# Reading mutations at the interface between an antibody and eIF3m

The target is eukaryotic translation initiation factor 3 subunit M (eIF3m) from Schizosaccharomyces pombe, possibly a single domain of it: DDEQSFAFLLEAVKMDNSTADEAVRELVQRAVNSPKYFFFDDIVTLPPVQQLEQSTLQLLGILSGGMTDDYVSWVAENHAHCQHQKFDEDAIARKMKLLTIASLATQAPNNTLSYGDVAKSLKIDENEVELWIIDVIRAGLVEGRMSQLTKTLSIHRSSY

The starting binder is an antibody Fv: VH: EVTLKESGPALVKPTQTLTLTCTFSGFSLSTRGVGVGWIRQPPGKALEWLANIYWNDDKYYNPSLKNRLTISKDTSKNQVVLTMTNMDPVDTATYYCARIYYGYFDYWGQGTMVTVSS VL: DIQMTQSPSSLSASVGDRVTITCLASQSISSYLAWYQQKPGKAPKLLIYAASSLQSGVPSRFSGSGSGTDYTLTISSLQPEDFATYYCQQSYSTPRTFGGGTKVEIK

Co-folded model of the target and the binder:
Amino acid sequence: DDEQSFAFLLEAVKMDNSTADEAVRELVQRAVNSPKYFFFDDIVTLPPVQQLEQSTLQLLGILSGGMTDDYVSWVAENHAHCQHQKFDEDAIARKMKLLTIASLATQAPNNTLSYGDVAKSLKIDENEVELWIIDVIRAGLVEGRMSQLTKTLSIHRSSY
Amino acid sequence: EVTLKESGPALVKPTQTLTLTCTFSGFSLSTRGVGVGWIRQPPGKALEWLANIYWNDDKYYNPSLKNRLTISKDTSKNQVVLTMTNMDPVDTATYYCARIYYGYFDYWGQGTMVTVSS
Amino acid sequence: DIQMTQSPSSLSASVGDRVTITCLASQSISSYLAWYQQKPGKAPKLLIYAASSLQSGVPSRFSGSGSGTDYTLTISSLQPEDFATYYCQQSYSTPRTFGGGTKVEIK
């Protein structure tokens, strides 16, 4: 239901470059807060989106190609902006961790990503890594096989 | 051990440009997520934030001083530089640099006193 | 700009006393607040971040509380080394701003 209304909104903004400012802002807010939306190139390139505030455009750039640490430094200077735009800082932080794992997986040598590298990049304890990997697989961003014995993810496919 | 140290002139004449250098060790601005900020404190008065710079070269300035301030970094030298134009006696203060970690100033330099006087 | 009003501007207290310092923001800052201790001739030292989180290496007698516009630093049992000026600082909105300070004197 919410996914269907989001898809309609996205298509409406795609079809009409003069879409009302309120609708464009709703699209962005729903995309950044959604636990299910990950591909921000589709949004950041839209002409009406490019007219939004610099801080919003910076966030969309981070979501389209950055990593967790890009978000950490950006949000440290943008708490008021997030509150005004109704961006959920915790939801975005979680999304950035999933996107970071997907980016690491795409770049992993020999299609093998160590739990240590994930823990270091996300700044989390290594014992938390498998839960995050399960989530990134459930999100459809990565396909692969976990091994607790070797503490690695063998990557079969990365969509990101 | 994180350390930061400010250097620059102790005395500046009105209208001159102040250049301050923060040299740090124990961390690098090639490390993702960290930054360095500048804060000043006039004698006997409260602290005033000036500018922040992050590892990815993002920069933030106090709007009341934005036309007078320039912040830059040299990652290879572990340095951050602050330039402040058109100095006035009201700018007399101790100037601190500090590391930014998760948005807070967690390590500070000892400060350098800058007096603006003819 | 968000104005940070500290009270009191100074206080005297005995070793062992509970001391409270308040910081009022001119608008809600959603707990994006830090407390710093500054001893004479020295740089500030971070005590509390995110309104209530204790910085590593800071004694547990220091605590922070509050929300919205109203924030408090508490020293549960004042020690001789706590003689200092204390500042709050909001990191919610640019420019980051500091309170005017509270000077704590041990008597």

Numbering runs sequentially along each chain and follows no antibody scheme. All structures and binding changes here come from computation, and none has been checked by experiment.

The site is mostly helical. Target Glu77 meets VH Asn52, Tyr54 and Tyr60 and forms a salt bridge with VL Arg96. VH Arg32 and Trp55 lie over the target stretch from Met67 to Ser73, while VH Tyr102 rests on target Val72 and Lys123. VL Tyr32 and Tyr92 together cover target His79, Ala80, Gln83 and Glu89.

Each mutant is built on the running best, initially the starting design, and compared with it.

## 1. VH T31D, Y101D and Y102W

VH Thr31 in CDR-H1 and Tyr101 in CDR-H3 have no stable target contact, whereas Tyr102 lies against target Val72 and Lys123. Computed binding is essentially unchanged, so the starting design stays.

VH Trp102 keeps the same partners, Asp101 grazes target Lys123, and Asp31 remains free. Elsewhere, VH Asn56 gains a hydrogen bond to target Asp70, a reminder that an added contact need not improve a design.

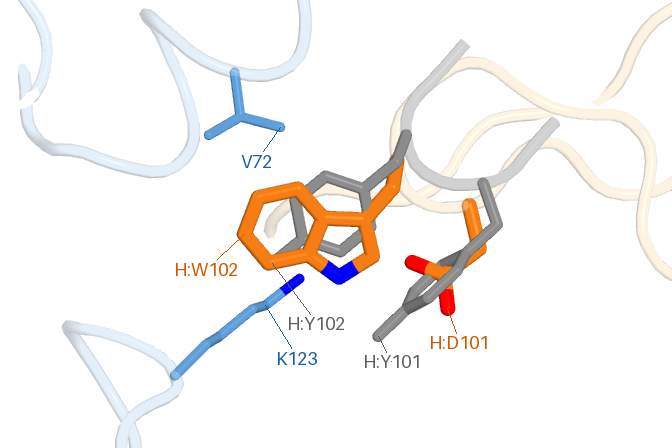
VH Y102W and Y101D are shown with target Val72 and Lys123, with old side chains in gray, new ones in orange and target residues in blue. Throughout, dashed lines are the polar contacts of just the one model drawn; some don't hold up in repeat predictions, and the text doesn't count them.

## 2. VH T31D and Y102F

The noncontacting VH Thr31 again becomes aspartate, and Tyr102, on target Val72 and Lys123, loses its hydroxyl. This mutant scores above the starting design and becomes the running best.

VH Phe102 keeps both partners, suggesting that the hydroxyl is dispensable, and Asp31 finds none. The contacts do not explain the gain, and neither mutation can be credited alone.

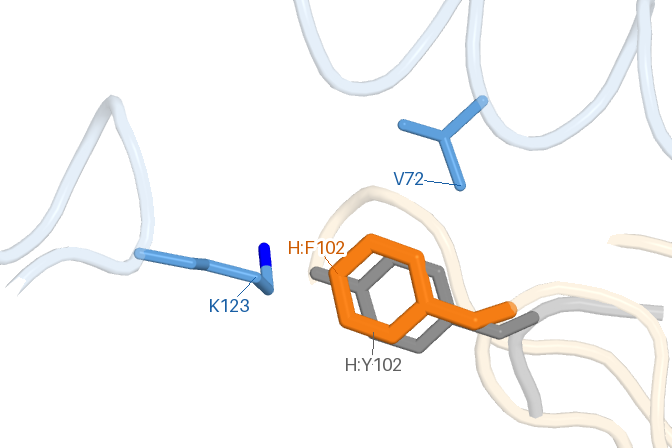
VH Y102F is shown with target Val72 and Lys123.

## 3. VH W55K and Y60K

In CDR-H2, VH Trp55 covers target Asp69 and Asp70 and hydrogen bonds to Ser73, while VH Tyr60 lies against target Glu77. With lysine at both positions, computed binding goes down sharply, and the pair is dropped.

The antibody can no longer be placed reliably. Lysine might seem suited to an acidic surface, but a flexible charged chain probably cannot replace the broad packing face of a ring.

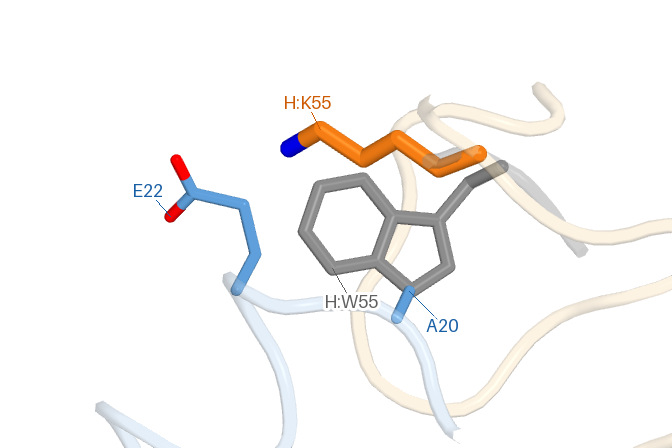
VH W55K is shown with target Ala20 and Glu22, with the previous binder overlaid on the mutant's pose.

## 4. VL R96I

VL Arg96 in CDR-L3 pairs with target Glu77 and hydrogen bonds to the backbone of target Ala76. Isoleucine here is expected to reduce affinity greatly and is not kept.

No dependable binding pose emerges. This single mutation isolates the importance of VL Arg96, most likely because isoleucine lacks the charge, reach and hydrogen bond donors that those contacts require.

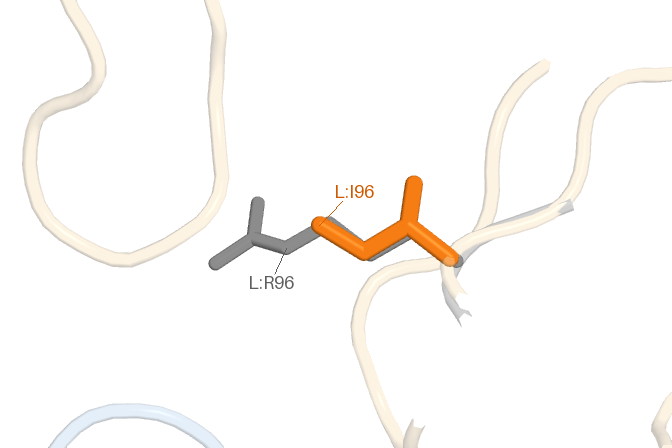
VL R96I is shown with the previous binder overlaid on the mutant's pose and no target residue near enough to draw.

## 5. VH Y101P and F102Y

VH Tyr101 has no lasting partner, and Phe102 rests on target Val72 and Lys123. The mutant scores level with the running best, which stays.

VH Pro101 brushes target Val72, and VH Tyr102 retains Val72 but not Lys123. The loop appears to tolerate proline's restricted backbone.

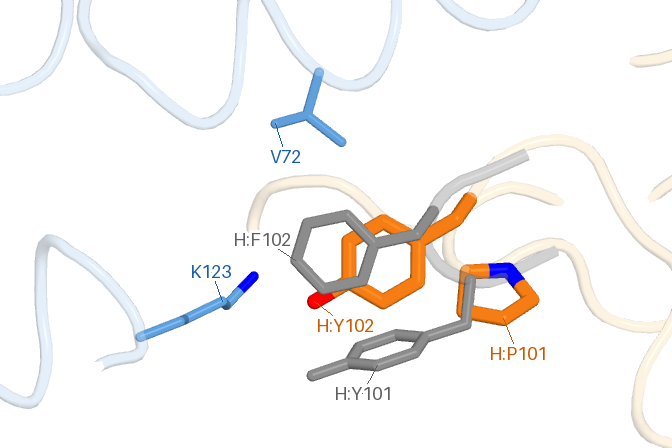
VH F102Y and Y101P are shown with target Val72 and Lys123.

## 6. VH Y101E and F102Y

The free VH Tyr101 now becomes glutamate, while Phe102, on target Val72 and Lys123, again becomes tyrosine. The predicted effect is slightly positive, and both mutations carry forward.

VH Tyr102 contacts target Val72, and VH Glu101 has no consistent partner. Only position 101 differs from mutant 5, so glutamate seems mildly preferable to proline, for reasons the contacts do not reveal.

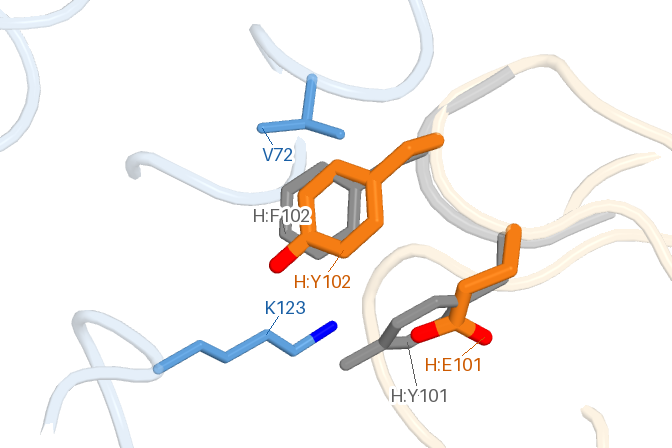
VH F102Y and Y101E are shown with target Val72 and Lys123.

## 7. VH G35A, I100L, E101D and Y102M with VL S30Y

VH Gly35, Ile100 and Glu101 make no stable contact. VH Tyr102 sits on target Val72, and VL Ser30 just reaches target Gln83. The combination scores slightly above the running best and replaces it.

VL Tyr30 now lies against target Gln83, VH Met102 keeps target Val72, and VH Leu100 grazes target Glu77. VH Ala35 and Asp101 remain free. The larger surface of VL Tyr30 may help, but its contribution is not isolated.

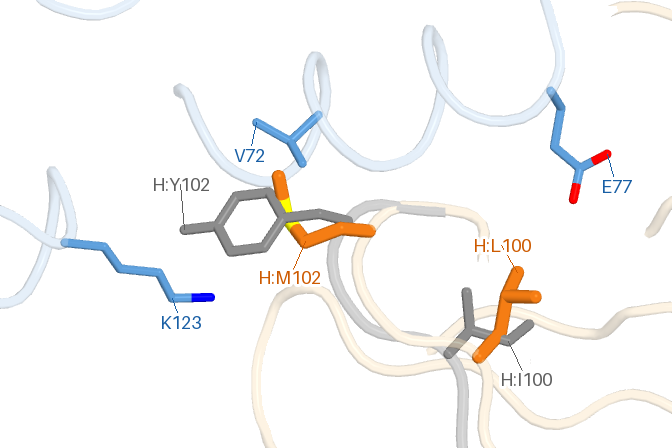
VH Y102M and I100L are shown with target Val72, Glu77 and Lys123.

## 8. VH M102L with VL S91D and T94I

VH Met102 rests on target Val72. In CDR-L3, VL Ser91 skims target Ala76 and His79, and VL Thr94 skims target Glu77. Computed binding hardly moves, and nothing is kept.

VH Leu102 lightly touches target Val72 and Ala76, while both new VL residues retain the old glancing contacts. Such marginal positions may be fairly indifferent to side chain chemistry.

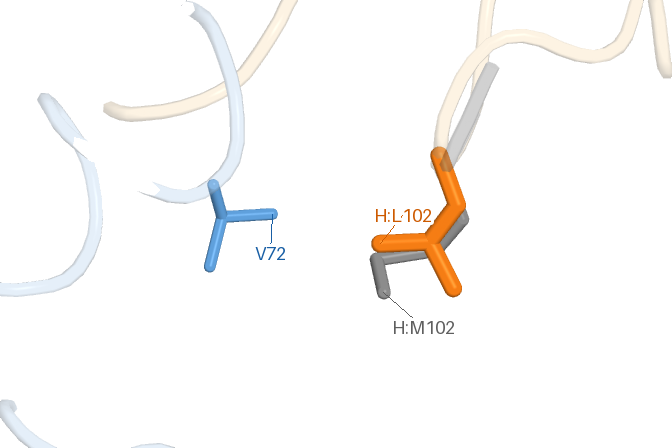
VH M102L is shown with target Val72.

## 9. VH M102L with VL Q27E and T94R

VH Met102 contacts target Val72, VL Gln27 has no regular partner, and VL Thr94 brushes target Glu77. The predicted effect is neutral, leaving the running best in place.

VL Arg94 forms a salt bridge with target Glu77 and a hydrogen bond to its backbone, and VH Arg32 gains packing against target Met67. VH Leu102 makes only light contact, and VL Glu27 stays free. The new bridge may add little because target Glu77 already pairs with VL Arg96.

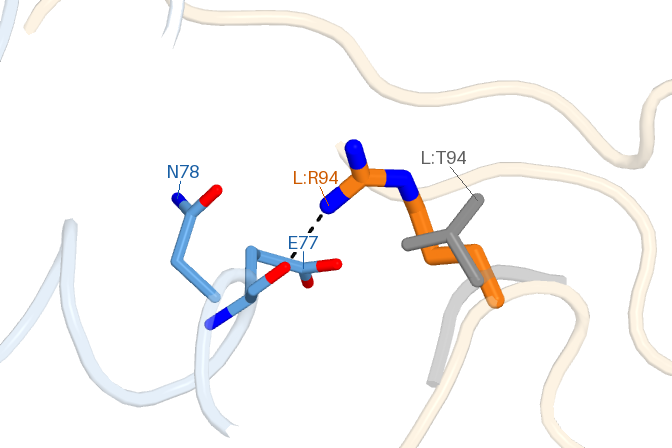
VL T94R is shown with target Glu77 and Asn78.

## 10. VH W55Y and Y60R with VL Y30L, Y92W and R96W

VH Trp55 and Tyr60 together contact target Asp69, Asp70, Ser73 and Glu77. VL Tyr30 meets target Gln83, VL Tyr92 spans target His79, Ala80 and Gln83, and VL Arg96 holds target Ala76 and Glu77. This mutant scores far below the running best and is discarded.

Its pose is too uncertain to assign contacts. Losing VL Arg96 could be enough, judging from mutant 4, so the other mutations cannot be assessed separately.

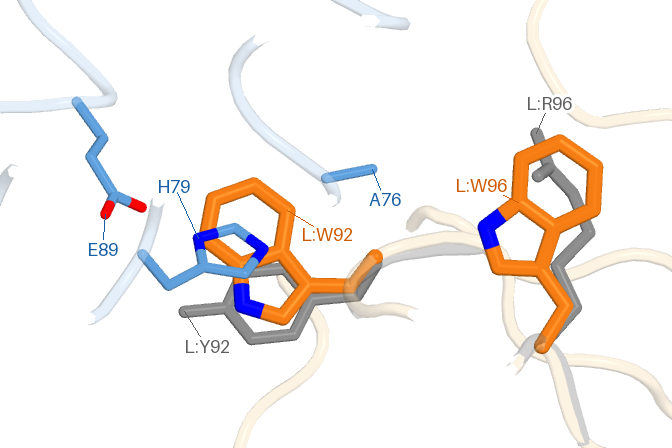
VL Y92W and R96W are shown with target Ala76, His79 and Glu89, with the previous binder overlaid on the mutant's pose.

## 11. VH Y54S and Y60K with VL Y32L and Y92M

VH Tyr54 lies on target Ser73 and hydrogen bonds to target Glu77, which VH Tyr60 also touches. VL Tyr32 hydrogen bonds to target His79 and Glu89, and VL Tyr92 covers target His79, Ala80 and Gln83. The predicted effect is strongly negative, so the tyrosines stay.

The modelled complex has no trustworthy arrangement. Removing ring packing and hydroxyl bonds from both chains probably takes away too much support, although each tyrosine's share is unknown.

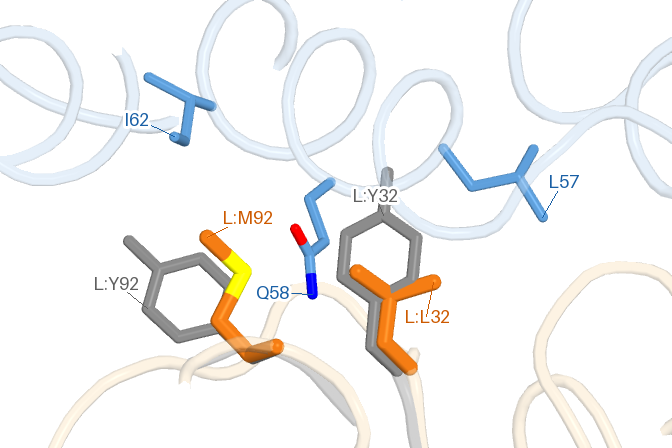
VL Y92M and Y32L are shown with target Leu57, Gln58 and Ile62, with the previous binder overlaid on the mutant's pose.

## 12. VH M102L with VL A50K

VH Met102 lies against target Val72, while VL Ala50 in CDR-L2 lacks a stable contact. Affinity is expected to stay about the same, and neither mutation is adopted.

VH Leu102 again grazes target Val72 and Ala76. VL Lys50 finds no partner, which may be why its charge brings no evident benefit.

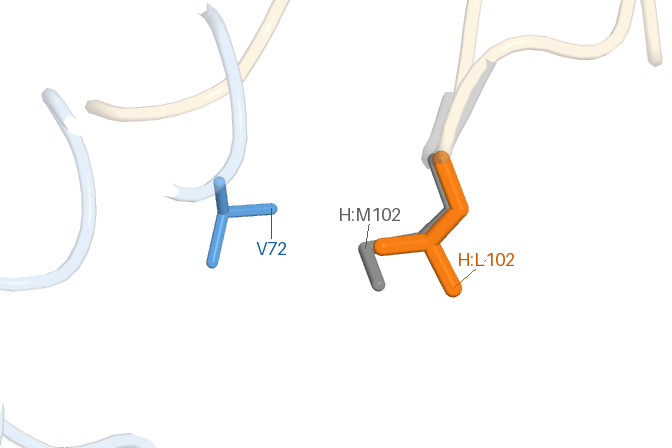
VH M102L is shown with target Val72.

## 13. VH M102L with VL Q27E, S28D, S93D and T94I

VH Met102 sits on target Val72, and VL Gln27 and Ser28 are free. VL Ser93 and Thr94 skim target Ala80 and Glu77, respectively. Computed binding goes up slightly, making this the running best.

VL Asp93 settles more fully against target Ala80. VH Leu102 and VL Ile94 make only light contact, and VL Glu27 and Asp28 remain free. VL S28D and S93D are the mutations absent from earlier neutral mutants, but the gain could also depend on the combination.

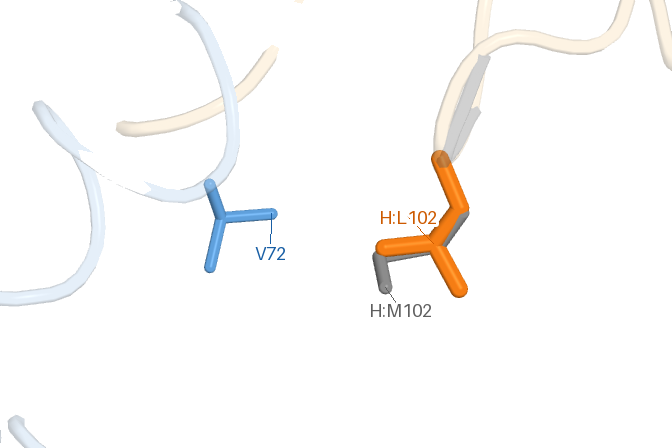
VH M102L is shown with target Val72.

## 14. VL Q89L and D93S

VL Gln89 has no lasting target contact, and Asp93 rests on target Ala80. The mutant scores about even with the running best and is not kept.

VL Leu89 is also free, while Ser93 only brushes target Ala80. Unless the mutations offset each other, the closer packing of VL Asp93 seems to matter little.

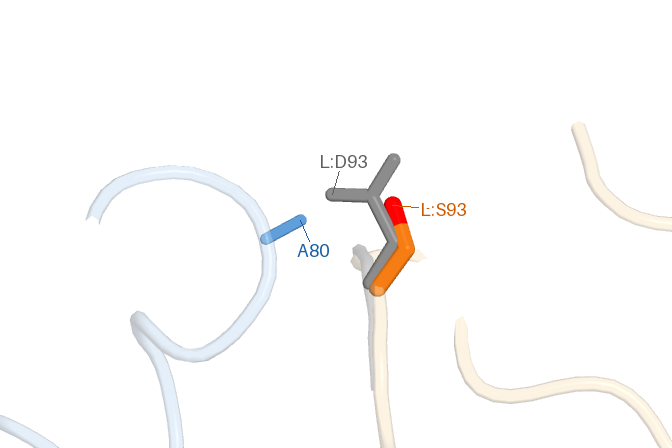
VL D93S is shown with target Ala80.

## 15. VH D31N and D101N with VL D93S

These mutations each remove a negative charge. VH Asp31 and Asp101 have no consistent target partners, and VL Asp93 contacts target Ala80. Computed binding goes down steeply, so the aspartates remain.

No reliable pose is found. Since VL D93S is tolerated in mutant 14, suspicion falls on the VH pair or the combined charge change. Loop shape or longer-range electrostatics may be involved, but direct contacts do not explain the loss.

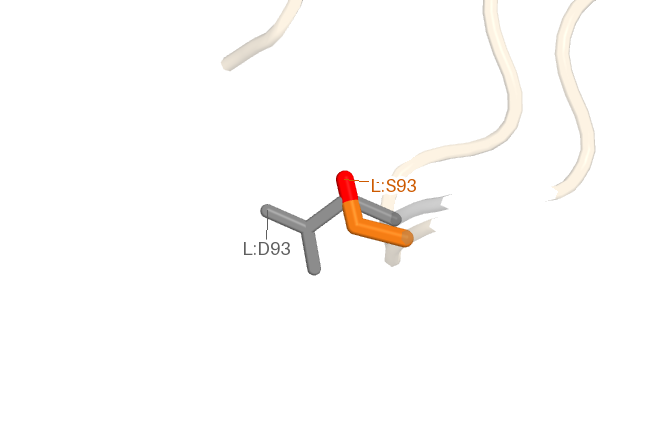
VL D93S is shown with the previous binder overlaid on the mutant's pose and no target residue near enough to draw.

## 16. VL Y30H and D93S

VL Tyr30 lies on target Gln83, and VL Asp93 on target Ala80. The predicted effect is negligible, and the running best stands.

VL His30 preserves the contact with target Gln83, while VL Ser93 grazes target Ala80. A smaller ring appears to serve about as well at position 30.

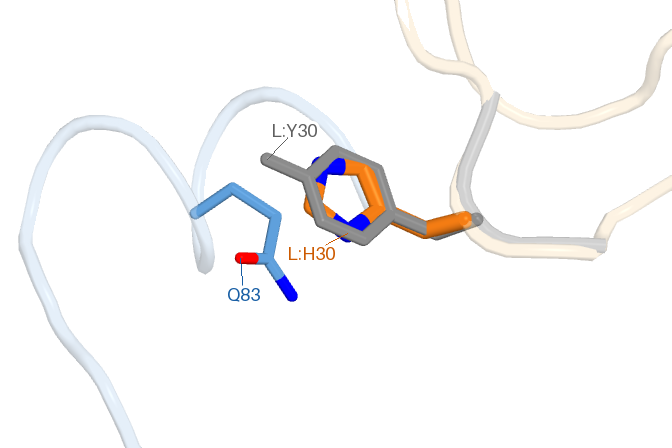
VL Y30H is shown with target Gln83.

## 17. VH Y60W with VL D93S

VH Tyr60 flanks target Glu77, and VL Asp93 meets target Ala80. These mutations are expected to reduce affinity slightly and are left out.

VH Trp60 keeps target Glu77 and also reaches target Trp74, while VL Ser93 loosens against target Ala80. Because D93S appears in neutral mutants 14 and 16, the bulkier ring is the likelier cause, perhaps fitting less comfortably despite its added contact.

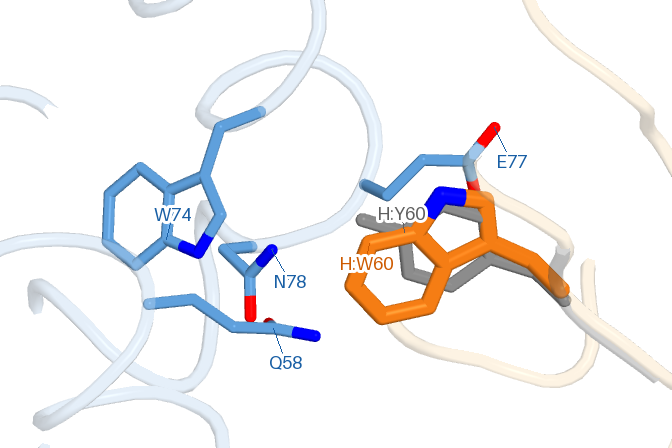
VH Y60W is shown with target Gln58, Trp74, Glu77 and Asn78.

## The resulting design and the target's preferences

The overall best is mutant 13: VH: EVTLKESGPALVKPTQTLTLTCTFSGFSLSDRGVAVGWIRQPPGKALEWLANIYWNDDKYYNPSLKNRLTISKDTSKNQVVLTMTNMDPVDTATYYCARLDLGYFDYWGQGTMVTVSS VL: DIQMTQSPSSLSASVGDRVTITCLASEDIYSYLAWYQQKPGKAPKLLIYAASSLQSGVPSRFSGSGSGTDYTLTISSLQPEDFATYYCQQSYDIPRTFGGGTKVEIK

It carries VH T31D, G35A, I100L, Y101D and Y102L with VL Q27E, S28D, S30Y, S93D and T94I. Although most of the steps are slight, it scores far above the starting design, and its interface is predicted with confidence.

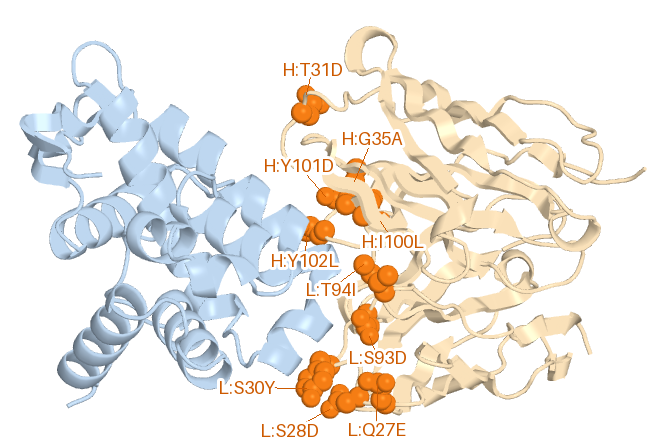
The whole final complex is shown with the target in pale blue, the binder in pale orange and side chains that differ from the start as orange spheres.

The predictions favor preserving the network around target Glu77: arginine at VL 96, hydrogen bonding from VH Asn52 and Tyr54, and tyrosine at VH 60. On one side, VH Trp55 supplies a broad ring over target Asp69 and Asp70 and a hydrogen bond to target Ser73. VH Arg32 forms salt bridges with those aspartates, though neither it nor VH Asn52 is tested by mutation. On the other side, VL Tyr32 hydrogen bonds to target His79 and Glu89, and VL Tyr92 combines ring packing with a backbone hydrogen bond to target Ala80.

The edges allow more variety. VH 102 accepts aromatic or aliphatic side chains near target Val72, and VL 30 accepts tyrosine or histidine against target Gln83. The predictions also favor keeping acidic residues at VH 31 and 101, despite their lack of stable contacts. They disfavor neutralizing those positions together with VL Asp93, making VL 96 hydrophobic, or trading several central aromatic residues for smaller or positively charged ones.